Researcher: An arginine on one of the target's helices stands out at this site, surrounded by acidic and aromatic side chains from a 67-residue minibinder. The target is a PIN domain-containing protein from Paenibacillaceae.

Target sequence: MTRNHSGYLFDSNIVIAILDNDHAAVKLVRQAQEEQRRIFFSTITECEVLSGVKHNQFLIAERLFSPRHMIHVDSAVSRKAASMQSEQRSKGRKIKTPDALIIATASTANLVLVSRDSDMNFVTNEYGMTLLKI

Starting binder: MSKEEAKELKKELLELFLELDALEEKDDEDDDEEYDELYTKFLQAIQKFEEEGVSFDEFVEILEEIR

The predicted pose of the binder on its target:
Amino acid sequence: MTRNHSGYLFDSNIVIAILDNDHAAVKLVRQAQEEQRRIFFSTITECEVLSGVKHNQFLIAERLFSPRHMIHVDSAVSRKAASMQSEQRSKGRKIKTPDALIIATASTANLVLVSRDSDMNFVTNEYGMTLLKI
Amino acid sequence: MSKEEAKELKKELLELFLELDALEEKDDEDDDEEYDELYTKFLQAIQKFEEEGVSFDEFVEILEEIR
């Protein structure tokens, strides 16, 4: 296999941007292809997106969440998310459980977390993760 | 875009959708690179669809009848 770069983990806002032809999302998809980076999603993101898409986008969104691109939440990810929530709470930062699970998924799988959420900036300095904001 | 260009875009998206479905059915480890190439083309086609203002409604109806 020629894939020797970390893959991307897209959150809900990135998927919505893809479906809405956002200029930054167009650039992101092209970049992933040029760098041969695989694109992944948490099943949390699948839930968030499929519950919110318009009727005429549902089948397209389902195709985006092909099994080969999905990462499930297992106990290891859940325990890591809980640890992160506990640590951040002691520092005064409340992380919503869906966000903590997505962050923990990226950390456990060594993926680049791709997001538009400015509230995730702490992951780089505190957990050594790579965050790509668009 | 011309009517002919829009027709070709719809055909391209449908072909990509069906090809990805076929690869998913096989569940073949050796096709990862082929799958990823088609997947990326699929993402790009979706974005081009929205850029040109082509309605997904008709496309979805066709897809539901074929599947």

Modeller: That is target Arg63. Every structure and binding change we discuss is a computed prediction rather than a measurement. Each mutant is compared with the parent sequence, the best design up to that point.

Researcher: What does D31P/E64K do? Binder Asp31, in a loop, forms a salt bridge with target Arg68, and Glu64 on helix 3 grazes target Leu59.

Modeller: It is predicted to be tolerated, with no gain, so the parent sequence stays. Pro31 has no stable contact, Lys64 rests on target Leu59, and binder Phe42 loses target Leu64. The Asp31 bridge seems dispensable.

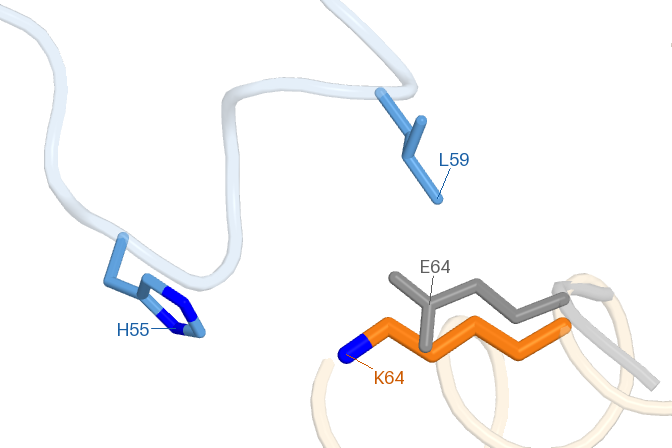
E64K beside target His55 and Leu59, with the old side chain gray, the new one orange and target residues blue. These views use one predicted model apiece and draw its polar contacts as dashes; the text goes by what most predictions agree on, which may be fewer bonds.

Researcher: And Y35R/L43D/E51G, all on helix 2? Tyr35 hydrogen-bonds to target Arg63 and Ser66 and lies against Arg68. Leu43 meets target Val29 and Leu64, while Glu51 brushes target Asn21.

Modeller: A large predicted loss, with no reliable placement of the binder. Plausibly Asp43 buries a charge in a hydrophobic patch and Arg35 repels the target's arginines, but their effects cannot be separated.

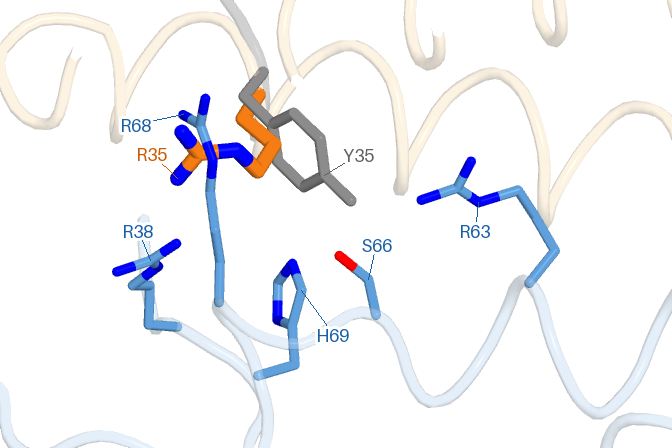
Y35R laid onto the parent's pose, with target Arg63, Ser66 and Arg68.

Researcher: On helix 1, Asp21 and Glu24 both form salt bridges with target Arg63, and Glu24 hydrogen-bonds to target Ser66. How does D21P/E24V fare?

Modeller: It ranks far lower, and the model cannot settle on a complex. Removing both acids probably leaves the arginine poorly paired, and proline may also distort the helix.

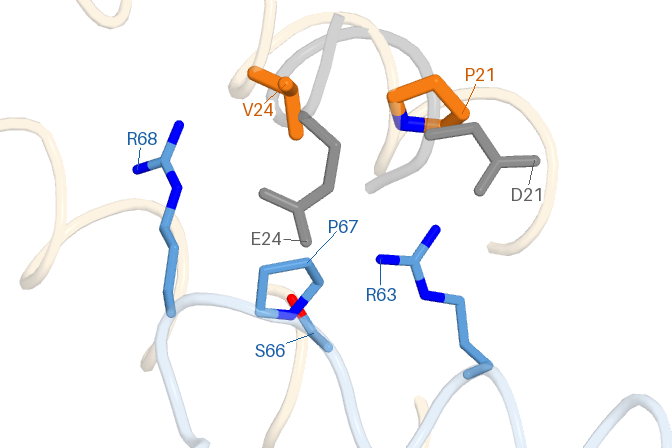
D21P/E24V superimposed on the parent's pose, near target Arg63 and Ser66.

Researcher: L43R/L63M changes the leucine against target Val29 and Leu64, plus a helix 3 leucine against target Leu59. What follows?

Modeller: The pair is predicted to impair binding and leaves the docking uncertain. I suspect the charged arginine among nonpolar side chains more than the conservative methionine.

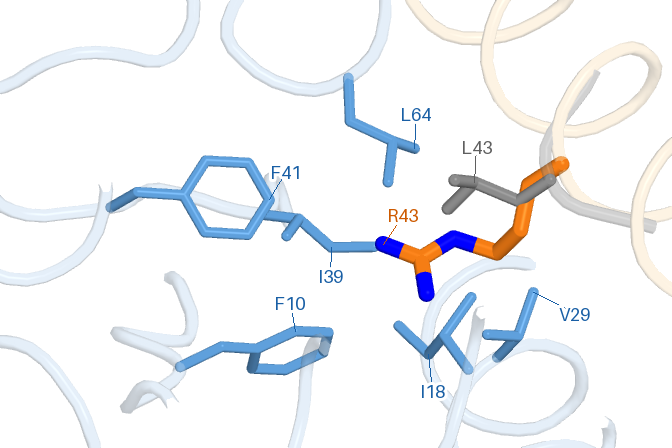
L43R overlaid on the parent's pose, among target Ile18, Val29, Ile39 and Leu64.

Researcher: What about D31M/L63I, replacing the loop's bridge to target Arg68 and that same leucine on target Leu59?

Modeller: The ranking hardly moves, and neither mutation is kept. Met31 only skims the arginine, while Ile63 preserves the packing. Binder Tyr39 gains target Phe41, and binder Phe42 gains target Ile60. Again, Asp31 looks optional.

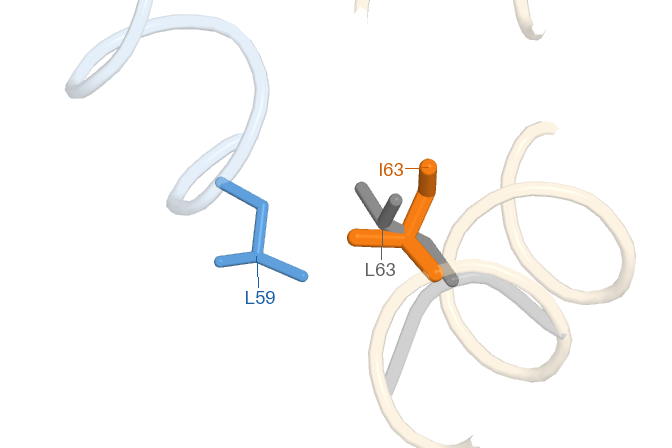
L63I next to target Leu59.

Researcher: Take D28H/E33K. Asp28 on helix 1 lightly touches target Arg68, and Glu33 on helix 2 lies against target Met1.

Modeller: This mutant is level by the score, so the parent sequence stands. His28 packs against target Arg68, Lys33 grazes target Arg3, and binder Phe42 picks up target Ile60. Neither acid appears essential.

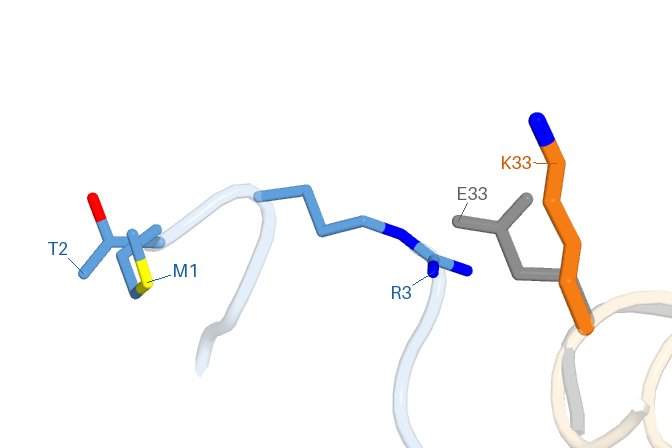
E33K with target Met1, Thr2 and Arg3.

Researcher: In D30V/Q47L, the loop's Asp30 starts without a lasting contact, and Gln47 on helix 2 sits against target Ile18 and Val26. What is the result?

Modeller: A predicted gain, making this the parent sequence. Leu47 lies on target Val26, Val29 and Arg30. Val30 packs against target Arg68, which now has backbone hydrogen bonds with binder Val30 and Asp27 in place of its bonds to Leu23 and Asp31. Binder Gln44 loses its bond to target Gln33. Leucine probably suits the valine patch better than glutamine, though the rearranged loop contacts could matter as much.

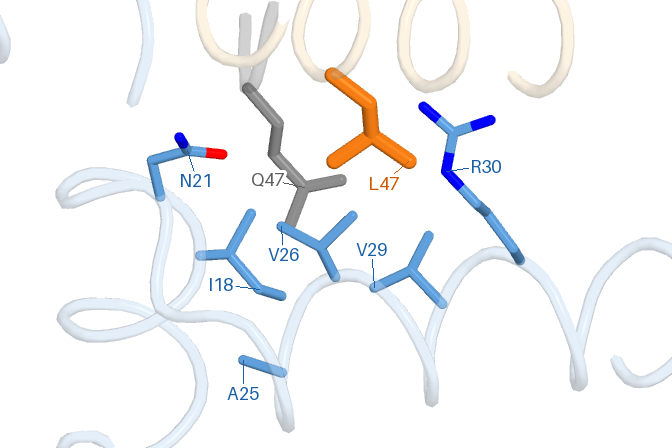
Q47L among target Ile18, Val26, Val29 and Arg30.

Researcher: How about L20E/D31W/D57Y? Leu20 on helix 1 leans on target Arg63, Asp31 now just brushes target Arg68, and Asp57 on helix 3 hydrogen-bonds to target Asn56.

Modeller: It is predicted to be very damaging, and no trustworthy complex emerges. Losing the asparagine bond or accommodating two bulky rings could be responsible, as could the new charge at position 20.

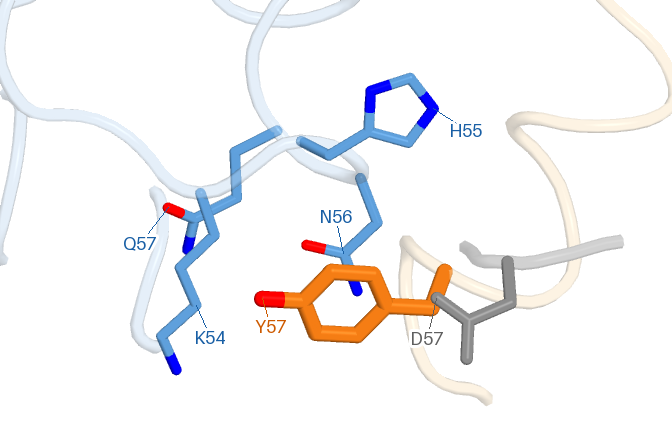
D57Y placed on the parent's pose, near target His55, Asn56 and Gln57.

Researcher: On helix 3, Phe56 contacts target Ile60 and Val60 contacts target Asn56. Where does F56T/V60Y land?

Modeller: It ranks lower, with the binder's position uncertain. Threonine may cover the isoleucine poorly, and tyrosine may be too large for the valine's space.

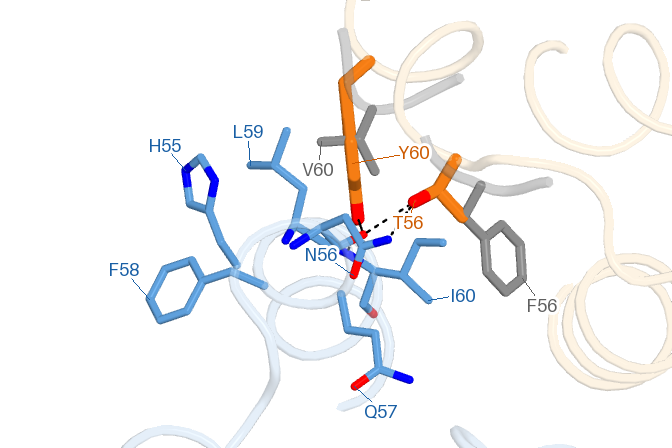
F56T/V60Y with target Asn56, Leu59 and Ile60.

Researcher: Consider Y35F/L43Y/L63M. Tyr35 hydrogen-bonds to target Ser66 and rests on it and Arg68. Leu43 now sits loosely by target Val29, Gln33, Ile39 and Leu64, and binder Leu63 meets target Leu59.

Modeller: That mutant is inferior by the score. Phe35 and Met63 retain their packing, minus the tyrosine's hydrogen bond, and Tyr43 presses against target Ile18, Val29, Ile39 and Leu64. Added contact need not help: Tyr43 may crowd the patch or bury its hydroxyl without a partner.

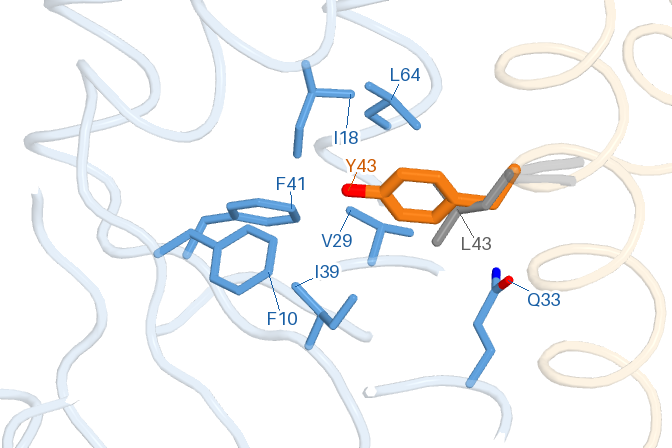
L43Y among target Ile18, Val29, Ile39 and Leu64.

Researcher: What does Y39W do alone? Binder Tyr39, on helix 2, hydrogen-bonds to the backbone of target Leu64 and lies against target Leu64, Ser66 and His69.

Modeller: It is predicted to be neutral and is not adopted here. Trp39 keeps the backbone bond, presumably through its ring NH, and touches target Ile39, Phe41, Leu64 and His69. The pocket seems to accept either aromatic donor.

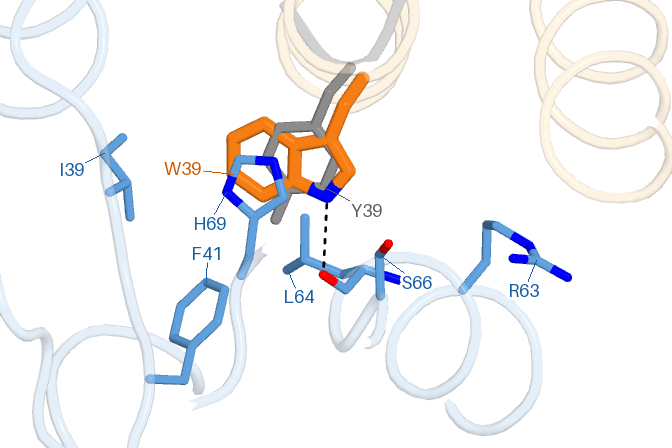
Y39W with target Ile39, Phe41, Leu64 and His69.

Researcher: And Y39T/K48Q, changing that tyrosine along with a helix 2 lysine that skims target Arg30?

Modeller: Predicted binding falls sharply, and the binder has no dependable placement. Threonine is probably too short to fill the pocket or reach the target backbone, although K48Q may contribute.

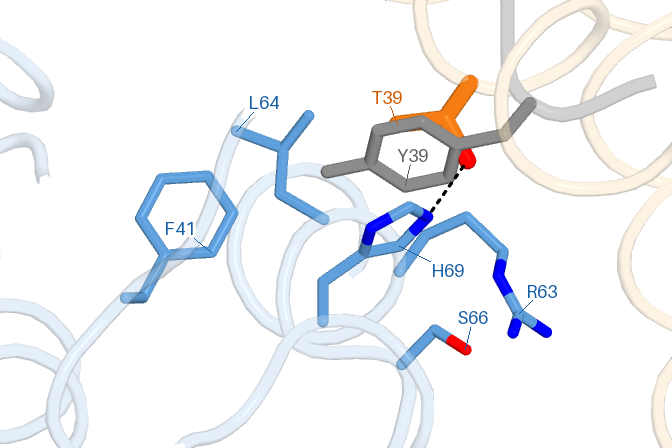
Y39T with target Phe41, Leu64, Ser66 and His69.

Researcher: L20S/E24D/Y39W alters the same tyrosine and two partners of target Arg63: Leu20 by packing, Glu24 by a salt bridge. Glu24 also contacts target Ser66 and Pro67. How does it compare?

Modeller: It ranks higher and becomes the parent sequence. Ser20 still touches the arginine, Asp24 keeps the bridge and proline contact, and Trp39 sits as before. Target Ser66 loses its hydrogen bonds to binder positions 24 and 35, while binder Ile46 gains target Leu64 and binder Asp31 gains a backbone bond with target Arg68. Since Y39W alone is neutral, the smaller helix 1 residues probably contribute, perhaps by letting the tryptophan settle in.

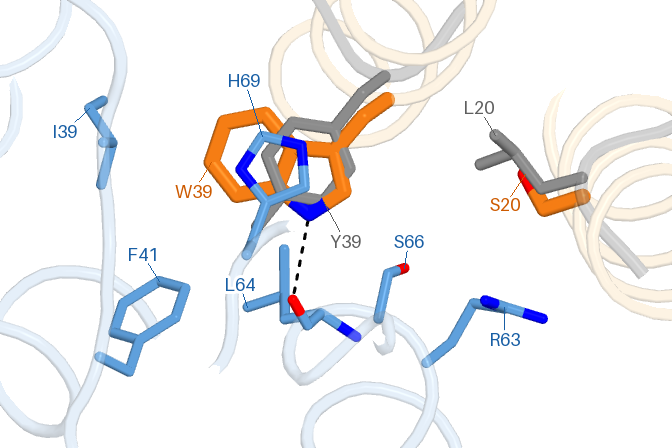
L20S/Y39W near target Phe41, Arg63, Leu64 and His69.

Researcher: What happens with S20Y/D36N/E64A? Ser20 touches target Arg63. Asp36 on helix 2 pairs with target Arg38 and hydrogen-bonds to His69, and binder Glu64 now hydrogen-bonds to target His55.

Modeller: There is a large predicted loss. Tyr20 lies on target Arg63 and Ser66, Asn36 trades the salt bridge for a hydrogen bond, and Ala64 makes no stable contact. Binder Arg67 also approaches target Arg63. Poorer charge pairing is a likely cause, possibly with crowding by Tyr20.

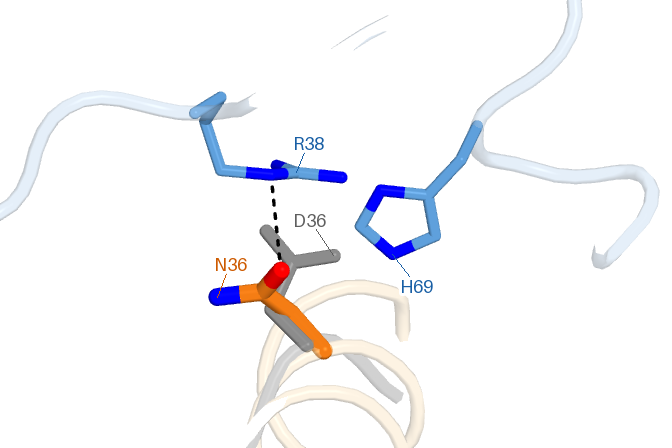
D36N beside target Arg38 and His69.

Researcher: Glu50 on helix 2 rests against target Leu19 and Asn21. What does E50G bring?

Modeller: It is predicted to improve binding and is carried forward. Gly50 makes a backbone hydrogen bond with target Asn21. Glycine usually costs helix stability, but here removing the side chain may let the backbone approach the target loop.

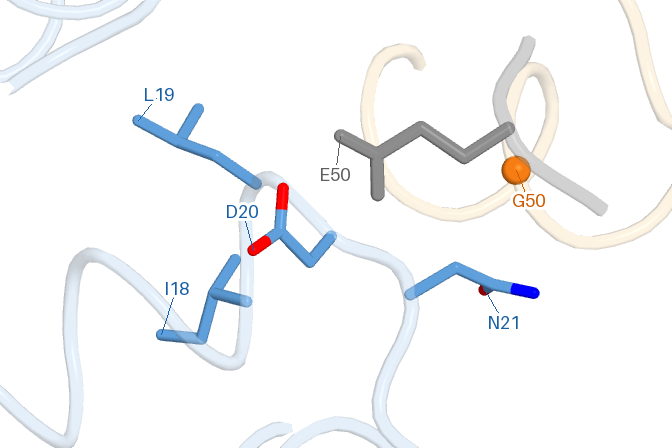
E50G near target Leu19, Asp20 and Asn21.

Researcher: And E37R, at a helix 2 glutamate with no persistent target contact?

Modeller: It ranks far lower. Arg37 has no persistent contact either, so the contacts do not explain this. Longer-range repulsion from the arginine-rich site is one possibility.

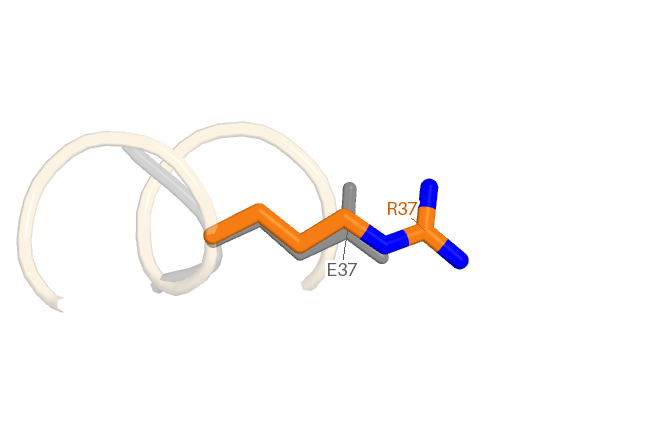
E37R, with no target residue close enough to draw.

Researcher: What of D32L/Q44S/V60N? On helix 2, Asp32 forms a salt bridge with target Arg68 and Gln44 grazes target Gln33. Val60 sits against target Asn56.

Modeller: The combination is predicted to be strongly damaging. Ser44 hydrogen-bonds to target Gln33, and Asn60 to the backbone of target Asn56. However, Leu32 offers target Arg68 only packing, and that arginine's backbone bonds with binder Asp27 and Val30 disappear. Those losses may outweigh the new bonds.

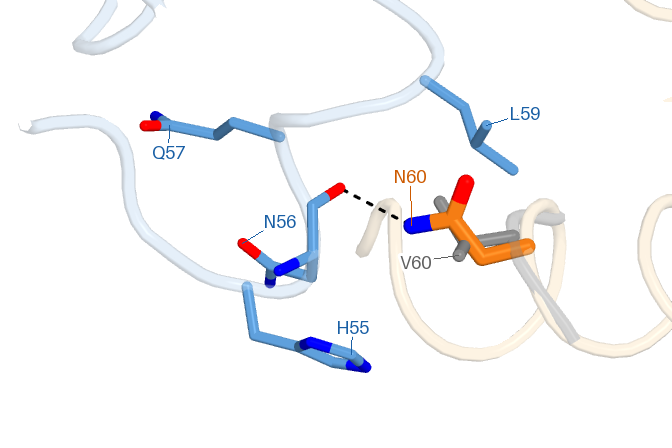
V60N with target His55, Asn56, Gln57 and Leu59.

Researcher: Which design is best overall?

Modeller: The one carrying L20S/E24D/D30V/Y39W/Q47L/E50G. It ranks far above the start, and its interface is predicted with confidence.

Final binder: MSKEEAKELKKELLELFLESDALDEKDDEVDDEEYDELWTKFLQAILKFGEEGVSFDEFVEILEEIR

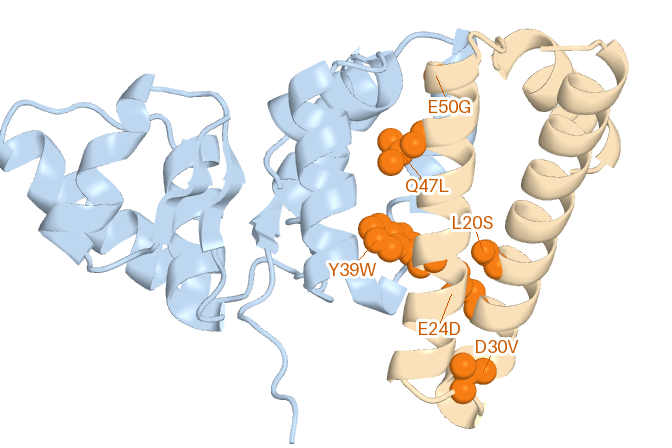
The whole final complex, with the target pale blue, the binder pale orange and side chains that differ from the start as orange spheres.

Researcher: So what does this target want from a binder?

Modeller: The predictions favor acids around its arginines: binder Asp21 and Asp24 at target Arg63, and binder Asp27 and Asp32 at target Arg68, supported by backbone bonds at binder positions 27 and 30. Binder Asp36 hydrogen-bonds to target His69.

They also favor a hydrophobic face on helix 2. Position 39 suits a large aromatic that can donate a hydrogen bond to the backbone of target Leu64, and Tyr35 lays a ring against target Arg68. Binder Phe42, Leu43, Ile46 and Leu47 cover the target's Val26, Val29, Ile60 and Leu64. On helix 3, Phe56, Val60 and Leu63 extend the packing over target Asn56, Leu59 and Ile60. Glycine is favored at position 50, and a small residue fits at 20.

The predictions disfavor arginine at binder position 37. With less certainty, because those mutations come in groups, they also argue against removing the acids at 21, 24, 32 or 36, shrinking the aromatics at 39 or 56, and putting a charge or a tyrosine at 43.